# Antibody Fv design against a bacterial HipA N-terminal subdomain 1 domain-containing protein

Target sequence: MTRAKVYFKNTLAGHLTKEDKQFSFTYNTDYLEQQNAVPISLTLPLSSEPIISKKLHPFFAHLIPEGWLFDLNAQSLKIDAKDEFAMLLATGKECVGAVSVMPDDEETA

Starting Fv sequence: VH: EVQLVESGGGLVQPGGSLRLSCAASGFTLSDYEMHWVRQAPGKGLEWVAYIFPYYDETSYADSVKGRFTISADTSKNTAYLQMNSLRAEDTAVYYCAREGYEPLYGLAYWGQGTLVTVSS VL: DIQMTQSPSSLSASVGDRVTITCRASQSVVNVLAWYQQKPGKAPKLLIYSADNLQSGVPSRFSGSRSGTDFTLTISSLQPEDFATYYCQQLLKLPLTFGQGTKVEIK

All structures and binding outcomes described here come from computation, and none has been measured.

Trial 1. The starting design is the first reference, and the replacements are H:tyrosine 54 to aspartate and H:glutamate 99 to aspartate (H: and L: mark the antibody's heavy and light chains, each numbered sequentially; unprefixed residues are the target's). The predicted effect is strongly negative. In the reference, H:Tyr54 in CDR-H2 lies against Lys55, and H:Glu99 in CDR-H3 forms salt bridges with Lys21 and Lys54. The variant cannot be placed reliably on the target. Aspartate offers neither tyrosine's broad face nor glutamate's reach, and either loss could be responsible.

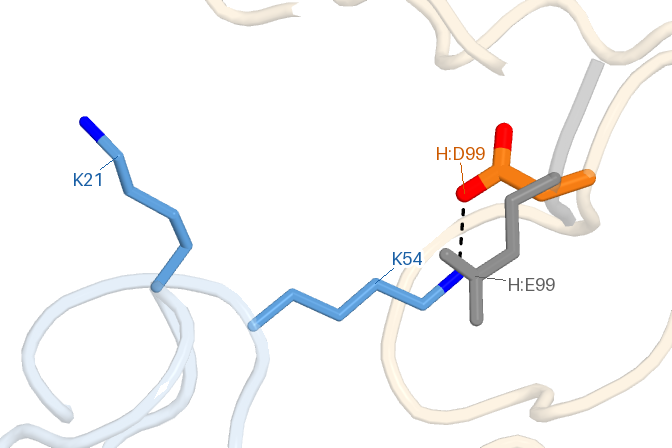
H:glutamate 99 to aspartate, with the old side chain in gray, the new one in orange and the target's Lys21 and Lys54 in blue. These views use one predicted model apiece and draw its polar contacts as dashes; some don't hold up in repeat predictions, and the text doesn't count them.

Trial 2. Replacing H:threonine 58 with serine and L:glutamine 55 with glutamate is predicted to be tolerated, with the ranking about the same. These positions, in CDR-H2 and CDR-L2, make no lasting target contact before or after, which probably explains why a lost methyl group and an added charge matter so little. The reference is unchanged.

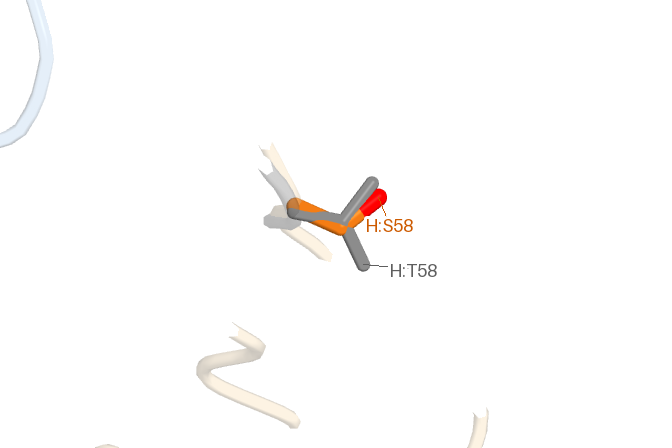
H:threonine 58 to serine, with no target residue near enough to be drawn.

Trial 3. With H:glutamate 99 to valine and L:leucine 96 to proline, the design ranks far worse. No dependable model of the complex emerges. Valine cannot form the salt bridges that H:Glu99 makes with Lys21 and Lys54, while proline shortens the CDR-L3 side chain that rests against Lys21 and constrains the backbone. Both replacements plausibly disturb the surroundings of the same lysine.

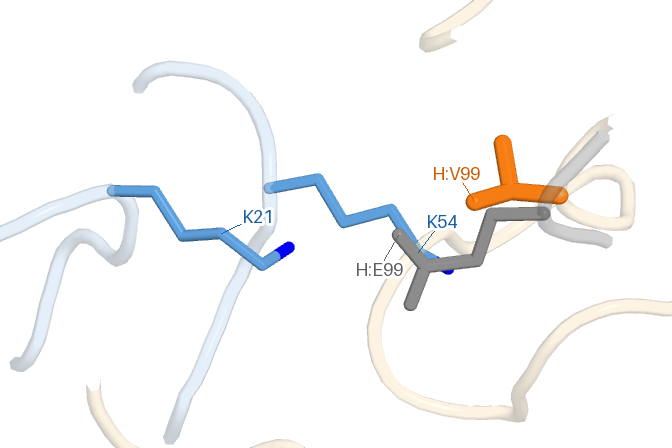
H:glutamate 99 to valine near Lys21 and Lys54, with the variant overlaid on the reference pose.

Trial 4. Two CDR-L3 replacements, L:leucine 91 to glutamine and L:leucine 94 to asparagine, have a negative predicted effect. Their backbone hydrogen bonds, to Gln22 and Asp20 respectively, survive. L:Gln91 even adds a hydrogen bond to Lys21, and L:Val30 gains contact with Ile52. In CDR-H3, however, H:Gly100 and H:Glu102 lose their hydrogen bonds to Lys54, and H:Glu102 leaves Ser53. The local gains seem to be outweighed by this loosening, so the leucines stay.

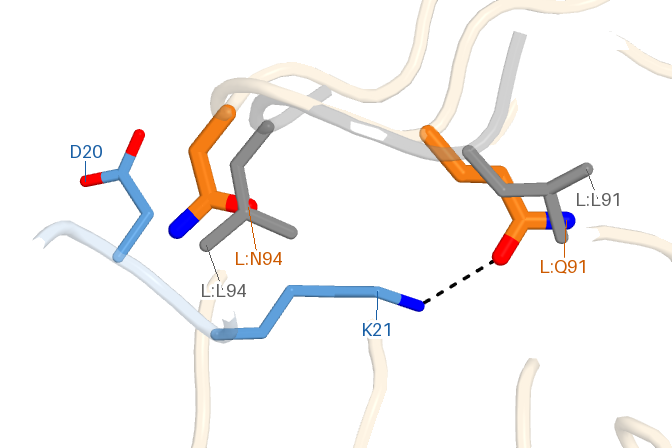
L:leucine 91 to glutamine and L:leucine 94 to asparagine, with Asp20 and Lys21.

Trial 5. The pairing of H:tyrosine 54 to asparagine with H:proline 103 to alanine is predicted to be severely damaging. The binding geometry becomes uncertain. Asparagine has no ring to lay along the hydrocarbon stem of Lys55. H:Pro103 only grazes Lys54 in the reference, but its rigidity may help shape CDR-H3, so it cannot be dismissed as a cause.

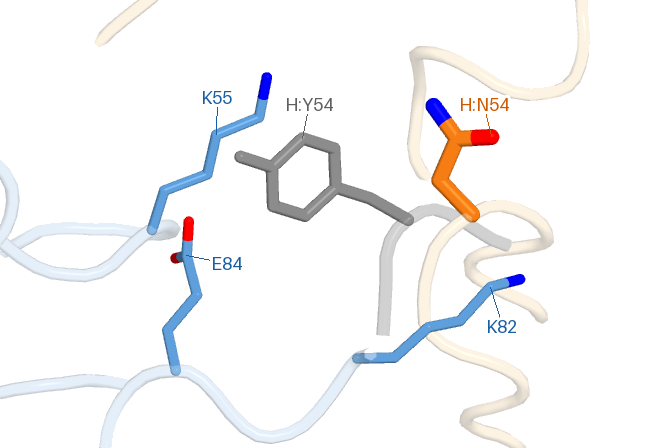
H:tyrosine 54 to asparagine, superimposed on the reference pose, with Lys55, Lys82 and Glu84.

Trial 6. Changing H:tyrosine 50 to glutamine and H:glutamate 102 to glutamine ranks far worse. In the reference, H:Tyr50 of CDR-H2 flanks Lys21, while H:Glu102 sits against Ser53 and Lys54 and hydrogen bonds to the backbone of Lys54 and Lys55. The variant has no well-defined position on the target. It gives up both an aromatic wall and a carboxylate, a stronger hydrogen bond acceptor than an amide, and their separate costs are unknown.

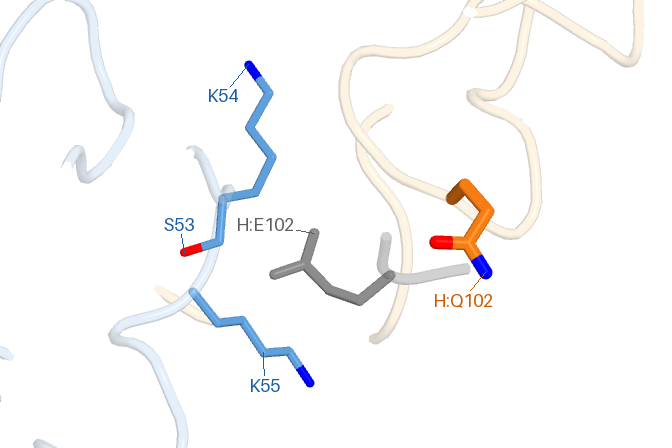
H:glutamate 102 to glutamine beside Ser53, Lys54 and Lys55.

Trial 7. H:tyrosine 54 to asparagine returns, now with L:lysine 93 to glycine, and the predicted effect is strongly negative. Again the complex cannot be modelled with confidence. L:Lys93 only brushes Glu19 and Asp20, though glycine could make CDR-L3 more flexible. The same result with different partners points toward the loss of the ring against Lys55, without isolating it.

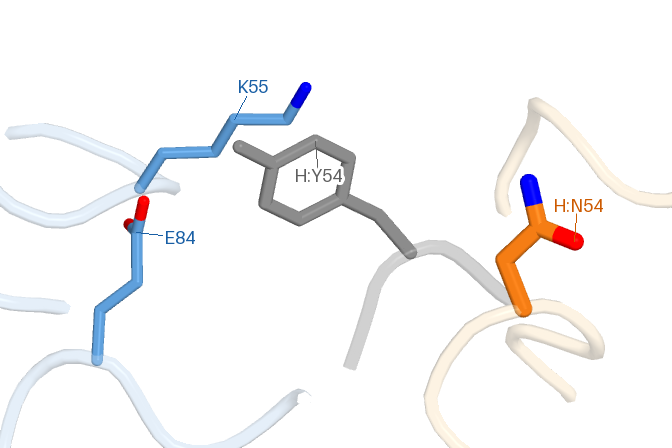
H:tyrosine 54 to asparagine, shown with Lys55 and Glu84.

Trial 8. The design ranks far worse with H:tyrosine 54 to arginine and H:tyrosine 105 to histidine. No trustworthy pose is found. Arginine would bring positive charge next to Lys55. In CDR-H3, H:Tyr105 lies against Ile52 and Lys54 and hydrogen bonds to the backbone of Ile52 and Ser53, and the shorter histidine may be unable to reach that strand.

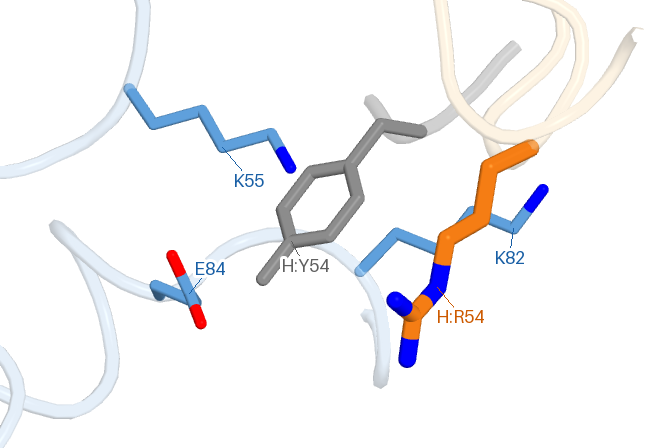
H:tyrosine 54 to arginine near Lys55, Lys82 and Glu84, with the variant laid over the reference pose.

Trial 9. Together, H:tyrosine 55 to aspartate and H:tyrosine 105 to phenylalanine are predicted to be highly damaging. The variant's placement is unresolved. H:Tyr55 in CDR-H2 normally nestles among Phe23, Lys55 and the helix residue Glu84, hydrogen bonding to Glu84 and the Leu56 backbone. Aspartate would underfill this site and face a like charge. Phenylalanine keeps the ring at H:105 but lacks the hydroxyl for hydrogen bonding to the target's backbone.

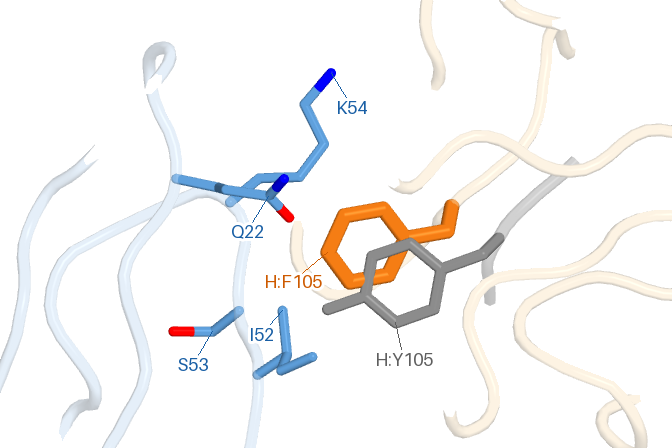
H:tyrosine 105 to phenylalanine among Gln22, Ile52, Ser53 and Lys54.

Trial 10. For H:aspartate 31 to valine with H:tyrosine 50 to methionine, the predicted effect is strongly negative. The prediction does not settle on a complex. H:Asp31 in CDR-H1 has only marginal contact with Lys55, although its charge suits that neighborhood. Methionine is hydrophobic but flexible, and may be a poor substitute for the flat ring beside Lys21. As in trial 6, a second replacement clouds the role of H:Tyr50.

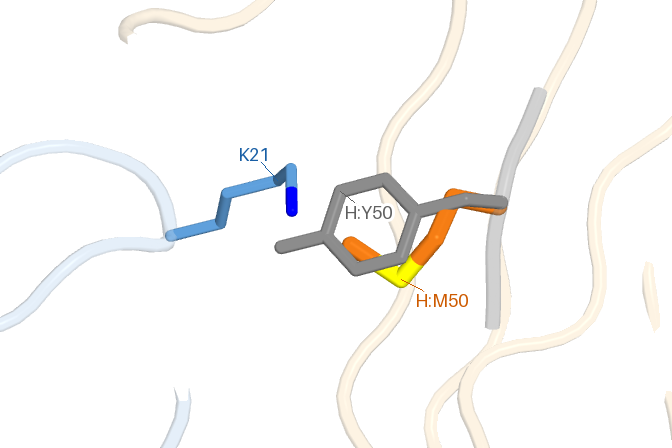
H:tyrosine 50 to methionine next to Lys21, superimposed on the reference pose.

Trial 11. A variant carrying H:glutamate 33 to leucine and H:glycine 100 to alanine ranks far worse. It yields no reliable binding geometry. H:Glu33 in CDR-H1 forms a salt bridge with Lys21, which leucine cannot do. H:Gly100 hydrogen bonds to Lys54 through its backbone, which alanine could in principle still do. The lost charge pair is the more obvious suspect, though it is not tested alone.

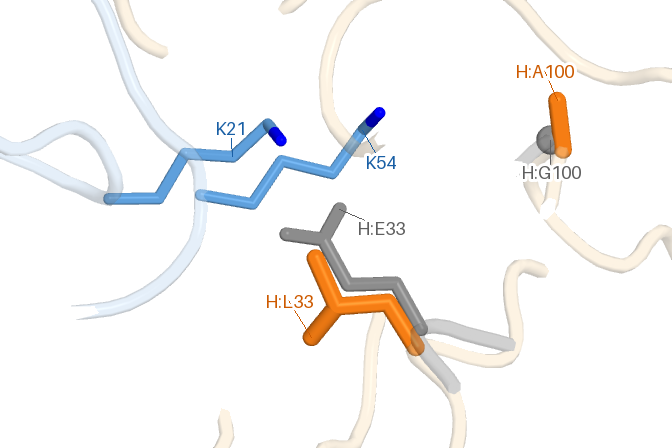
H:glutamate 33 to leucine and H:glycine 100 to alanine, overlaid on the reference pose with Lys21 and Lys54.

Trial 12. The replacements H:aspartate 31 to glutamate and H:tyrosine 101 to lysine are predicted to be advantageous. H:Glu31 makes no persistent target contact, where aspartate grazed Lys55, and H:Lys101 in CDR-H3 only skims Lys54, as tyrosine did. These contacts do not explain the gain. Both replacements are carried forward in the new reference.

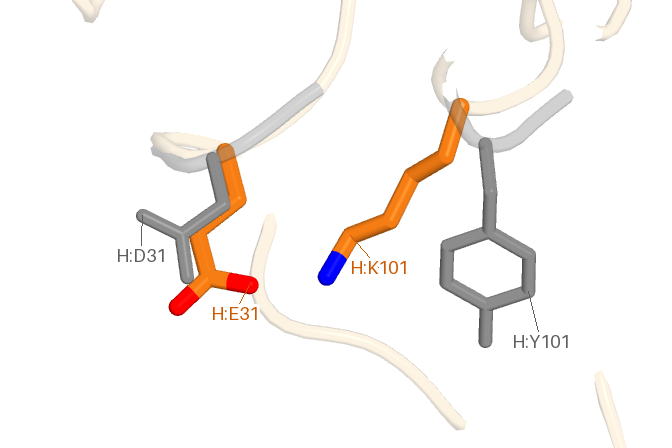
H:aspartate 31 to glutamate and H:tyrosine 101 to lysine, with no target residue close enough to appear.

Trial 13. Against this reference, H:tyrosine 54 to threonine plus L:lysine 93 to histidine ranks far worse. The modelled arrangement is again unreliable. Threonine is another small polar stand-in for the ring against Lys55. L:Lys93 forms a salt bridge with Glu19 in the current reference, and histidine, shorter and mostly uncharged, is unlikely to sustain it.

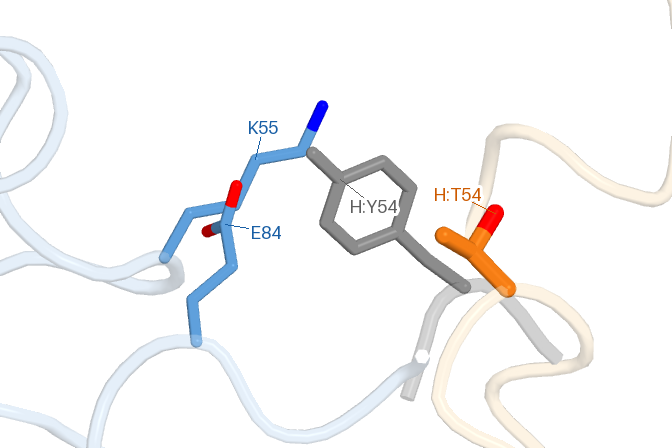
H:tyrosine 54 to threonine, with Lys55 and Glu84.

Trial 14. Combining H:tyrosine 105 to leucine with L:leucine 91 to valine has a strongly negative predicted effect. No clear pose results. In the reference, H:Tyr105 contacts Ile52 and Lys54 and hydrogen bonds to the Lys54 backbone, and leucine supplies neither its ring nor its hydroxyl. L:Leu91 bonds to Gln22 through its backbone, so any harm from valine would probably be indirect, through the shape of the loop.

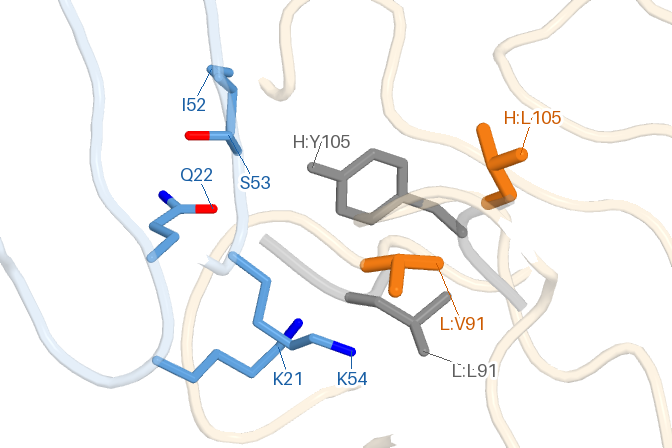
H:tyrosine 105 to leucine and L:leucine 91 to valine, with Lys21, Gln22, Ile52, Ser53 and Lys54.

Trial 15. H:glutamate 57 to lysine and L:leucine 91 to phenylalanine are together predicted to be very damaging. The charge reversal in CDR-H2 trades a salt bridge with Lys18 for a hydrogen bond to the Asp20 backbone. L:Phe91 leans on Lys21, and the backbone bond to Gln22 passes to L:Leu92. Meanwhile H:Tyr50 loses Lys21, and the hydrogen bonds from H:Pro53 to Lys82 and H:Tyr105 to Lys54 disappear. Charge repulsion and crowding around Lys21 may both contribute.

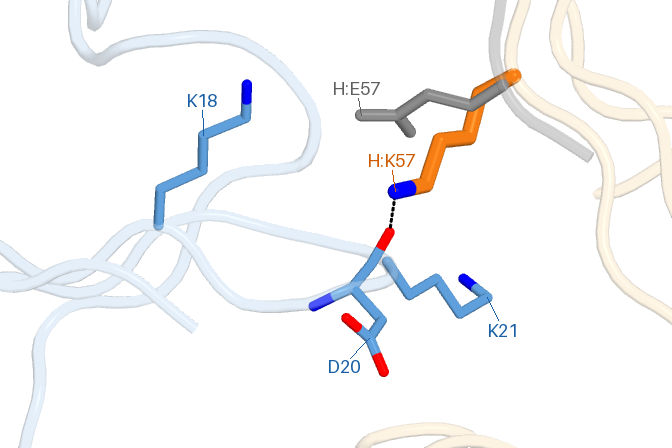
H:glutamate 57 to lysine near Lys18, Asp20 and Lys21.

Trial 16. With H:tyrosine 54 to glutamate and L:lysine 93 to arginine, the design ranks far worse. H:Glu54 forms a salt bridge with Lys55, L:Arg93 keeps the one with Glu19, and H:Glu33 fits more closely against Lys21. Yet CDR-H2 loosens: H:Phe52 leaves Lys55, H:Pro53 loses its bond to Lys82, and H:Tyr55 parts from Phe23. This suggests that the ring at H:54 helps seat the whole loop, a job that a charge pair does not take over.

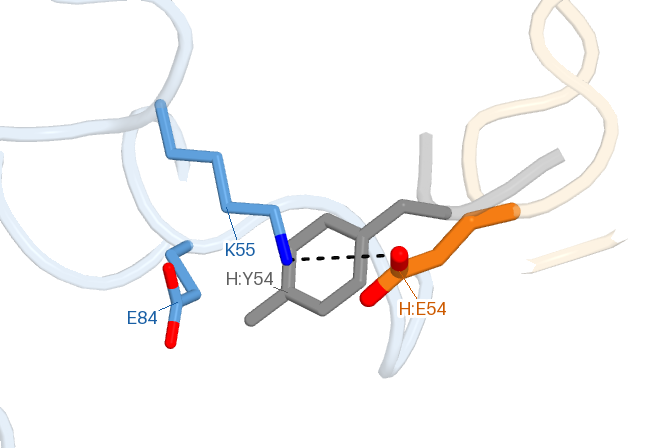
H:tyrosine 54 to glutamate, drawn with Lys55 and Glu84.

Trial 17. The predicted effect of H:glycine 100 to tyrosine with H:lysine 101 to aspartate is strongly negative. The variant finds no convincing position on the target. A large ring might displace the backbone that bonds to Lys54, or the charge reversal might alter CDR-H3. The slight contact between H:101 and Lys54 does little to settle the question.

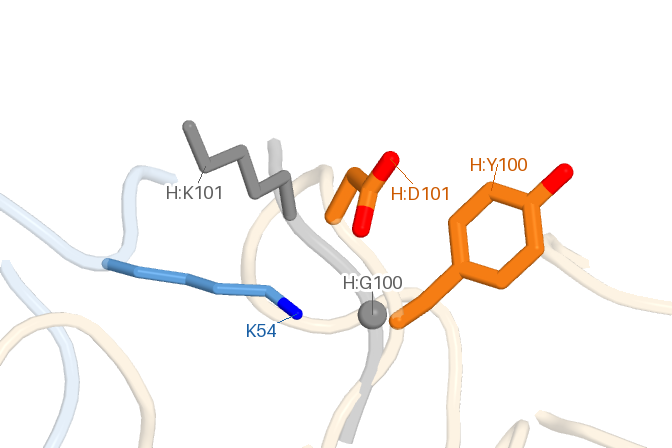
H:glycine 100 to tyrosine and H:lysine 101 to aspartate near Lys54, laid over the reference pose.

Trial 18. With H:glycine 100 to leucine and H:glutamate 102 to aspartate, the design ranks better. H:Leu100 retains the backbone hydrogen bond to Lys54, so glycine is not required there. H:Asp102 keeps glutamate's contact with Ser53 and its bond to the Lys54 backbone, while also nestling against Lys54 and Lys55 and bonding to the Lys55 backbone. H:Glu33 and H:Phe52 gain contact with Lys54, and H:Pro103 with Ser53, although H:Glu99 loses its salt bridge with Lys21 and L:Leu92 no longer rests against Gln22. The shorter acid may let CDR-H3 sit more snugly, but the credit belongs to the pair, and both are kept.

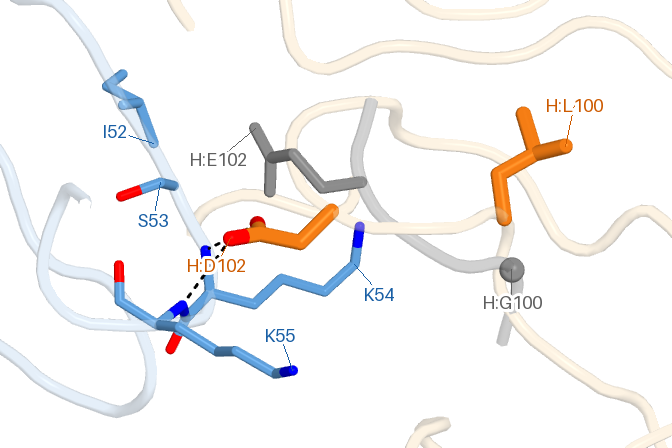
H:glutamate 102 to aspartate and H:glycine 100 to leucine, with Ile52, Ser53, Lys54 and Lys55.

The design from trial 18 is the best overall. It carries H:Glu31, H:Leu100, H:Lys101 and H:Asp102, ranks better than the start and has a confidently predicted interface, in which H:Glu31 now forms a salt bridge with Lys55.

Final Fv sequence: VH: EVQLVESGGGLVQPGGSLRLSCAASGFTLSEYEMHWVRQAPGKGLEWVAYIFPYYDETSYADSVKGRFTISADTSKNTAYLQMNSLRAEDTAVYYCARELKDPLYGLAYWGQGTLVTVSS VL: DIQMTQSPSSLSASVGDRVTITCRASQSVVNVLAWYQQKPGKAPKLLIYSADNLQSGVPSRFSGSRSGTDFTLTISSLQPEDFATYYCQQLLKLPLTFGQGTKVEIK

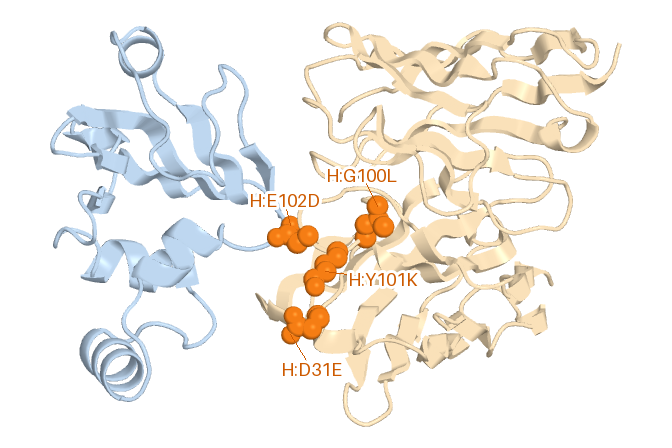
The final complex, with the target in pale blue, the antibody in pale orange and the side chains that differ from the start as orange spheres.

For this lysine-rich surface, the predictions favor acids that meet the lysine tips and aromatic rings that line their stems. H:Glu33 pairs with Lys21, H:Glu99 with Lys54, H:Glu31 with Lys55, H:Asp56 with Lys82 and H:Glu57 with Lys18. H:Tyr50 flanks Lys21, and H:Phe52, H:Tyr54 and H:Tyr55 gather around Lys55. Tyrosine suits H:55 and H:105, where both packing and hydrogen bonding are used, and a short acid at H:102, alongside leucine at H:100, suits the backbone of Lys54 and Lys55.

On the light chain, the favored design keeps L:Val30, L:Val32 and L:Leu92 against Ile52, leucines at L:91, L:94 and L:96 along the stretch from Asp20 to Gln22, and basic side chains at L:93 and framework position L:66 opposite Glu19 and Glu49.

The predictions argue against polar or charged substitutes for H:Tyr54, replacing the tyrosines at H:50, H:55 or H:105, and removing or reversing the interface acids. Because every trial changes two residues, these cautions are inferences, best supported at H:54. A new hydrogen bond or salt bridge is not favored when the neighboring loops lose their contacts along with it.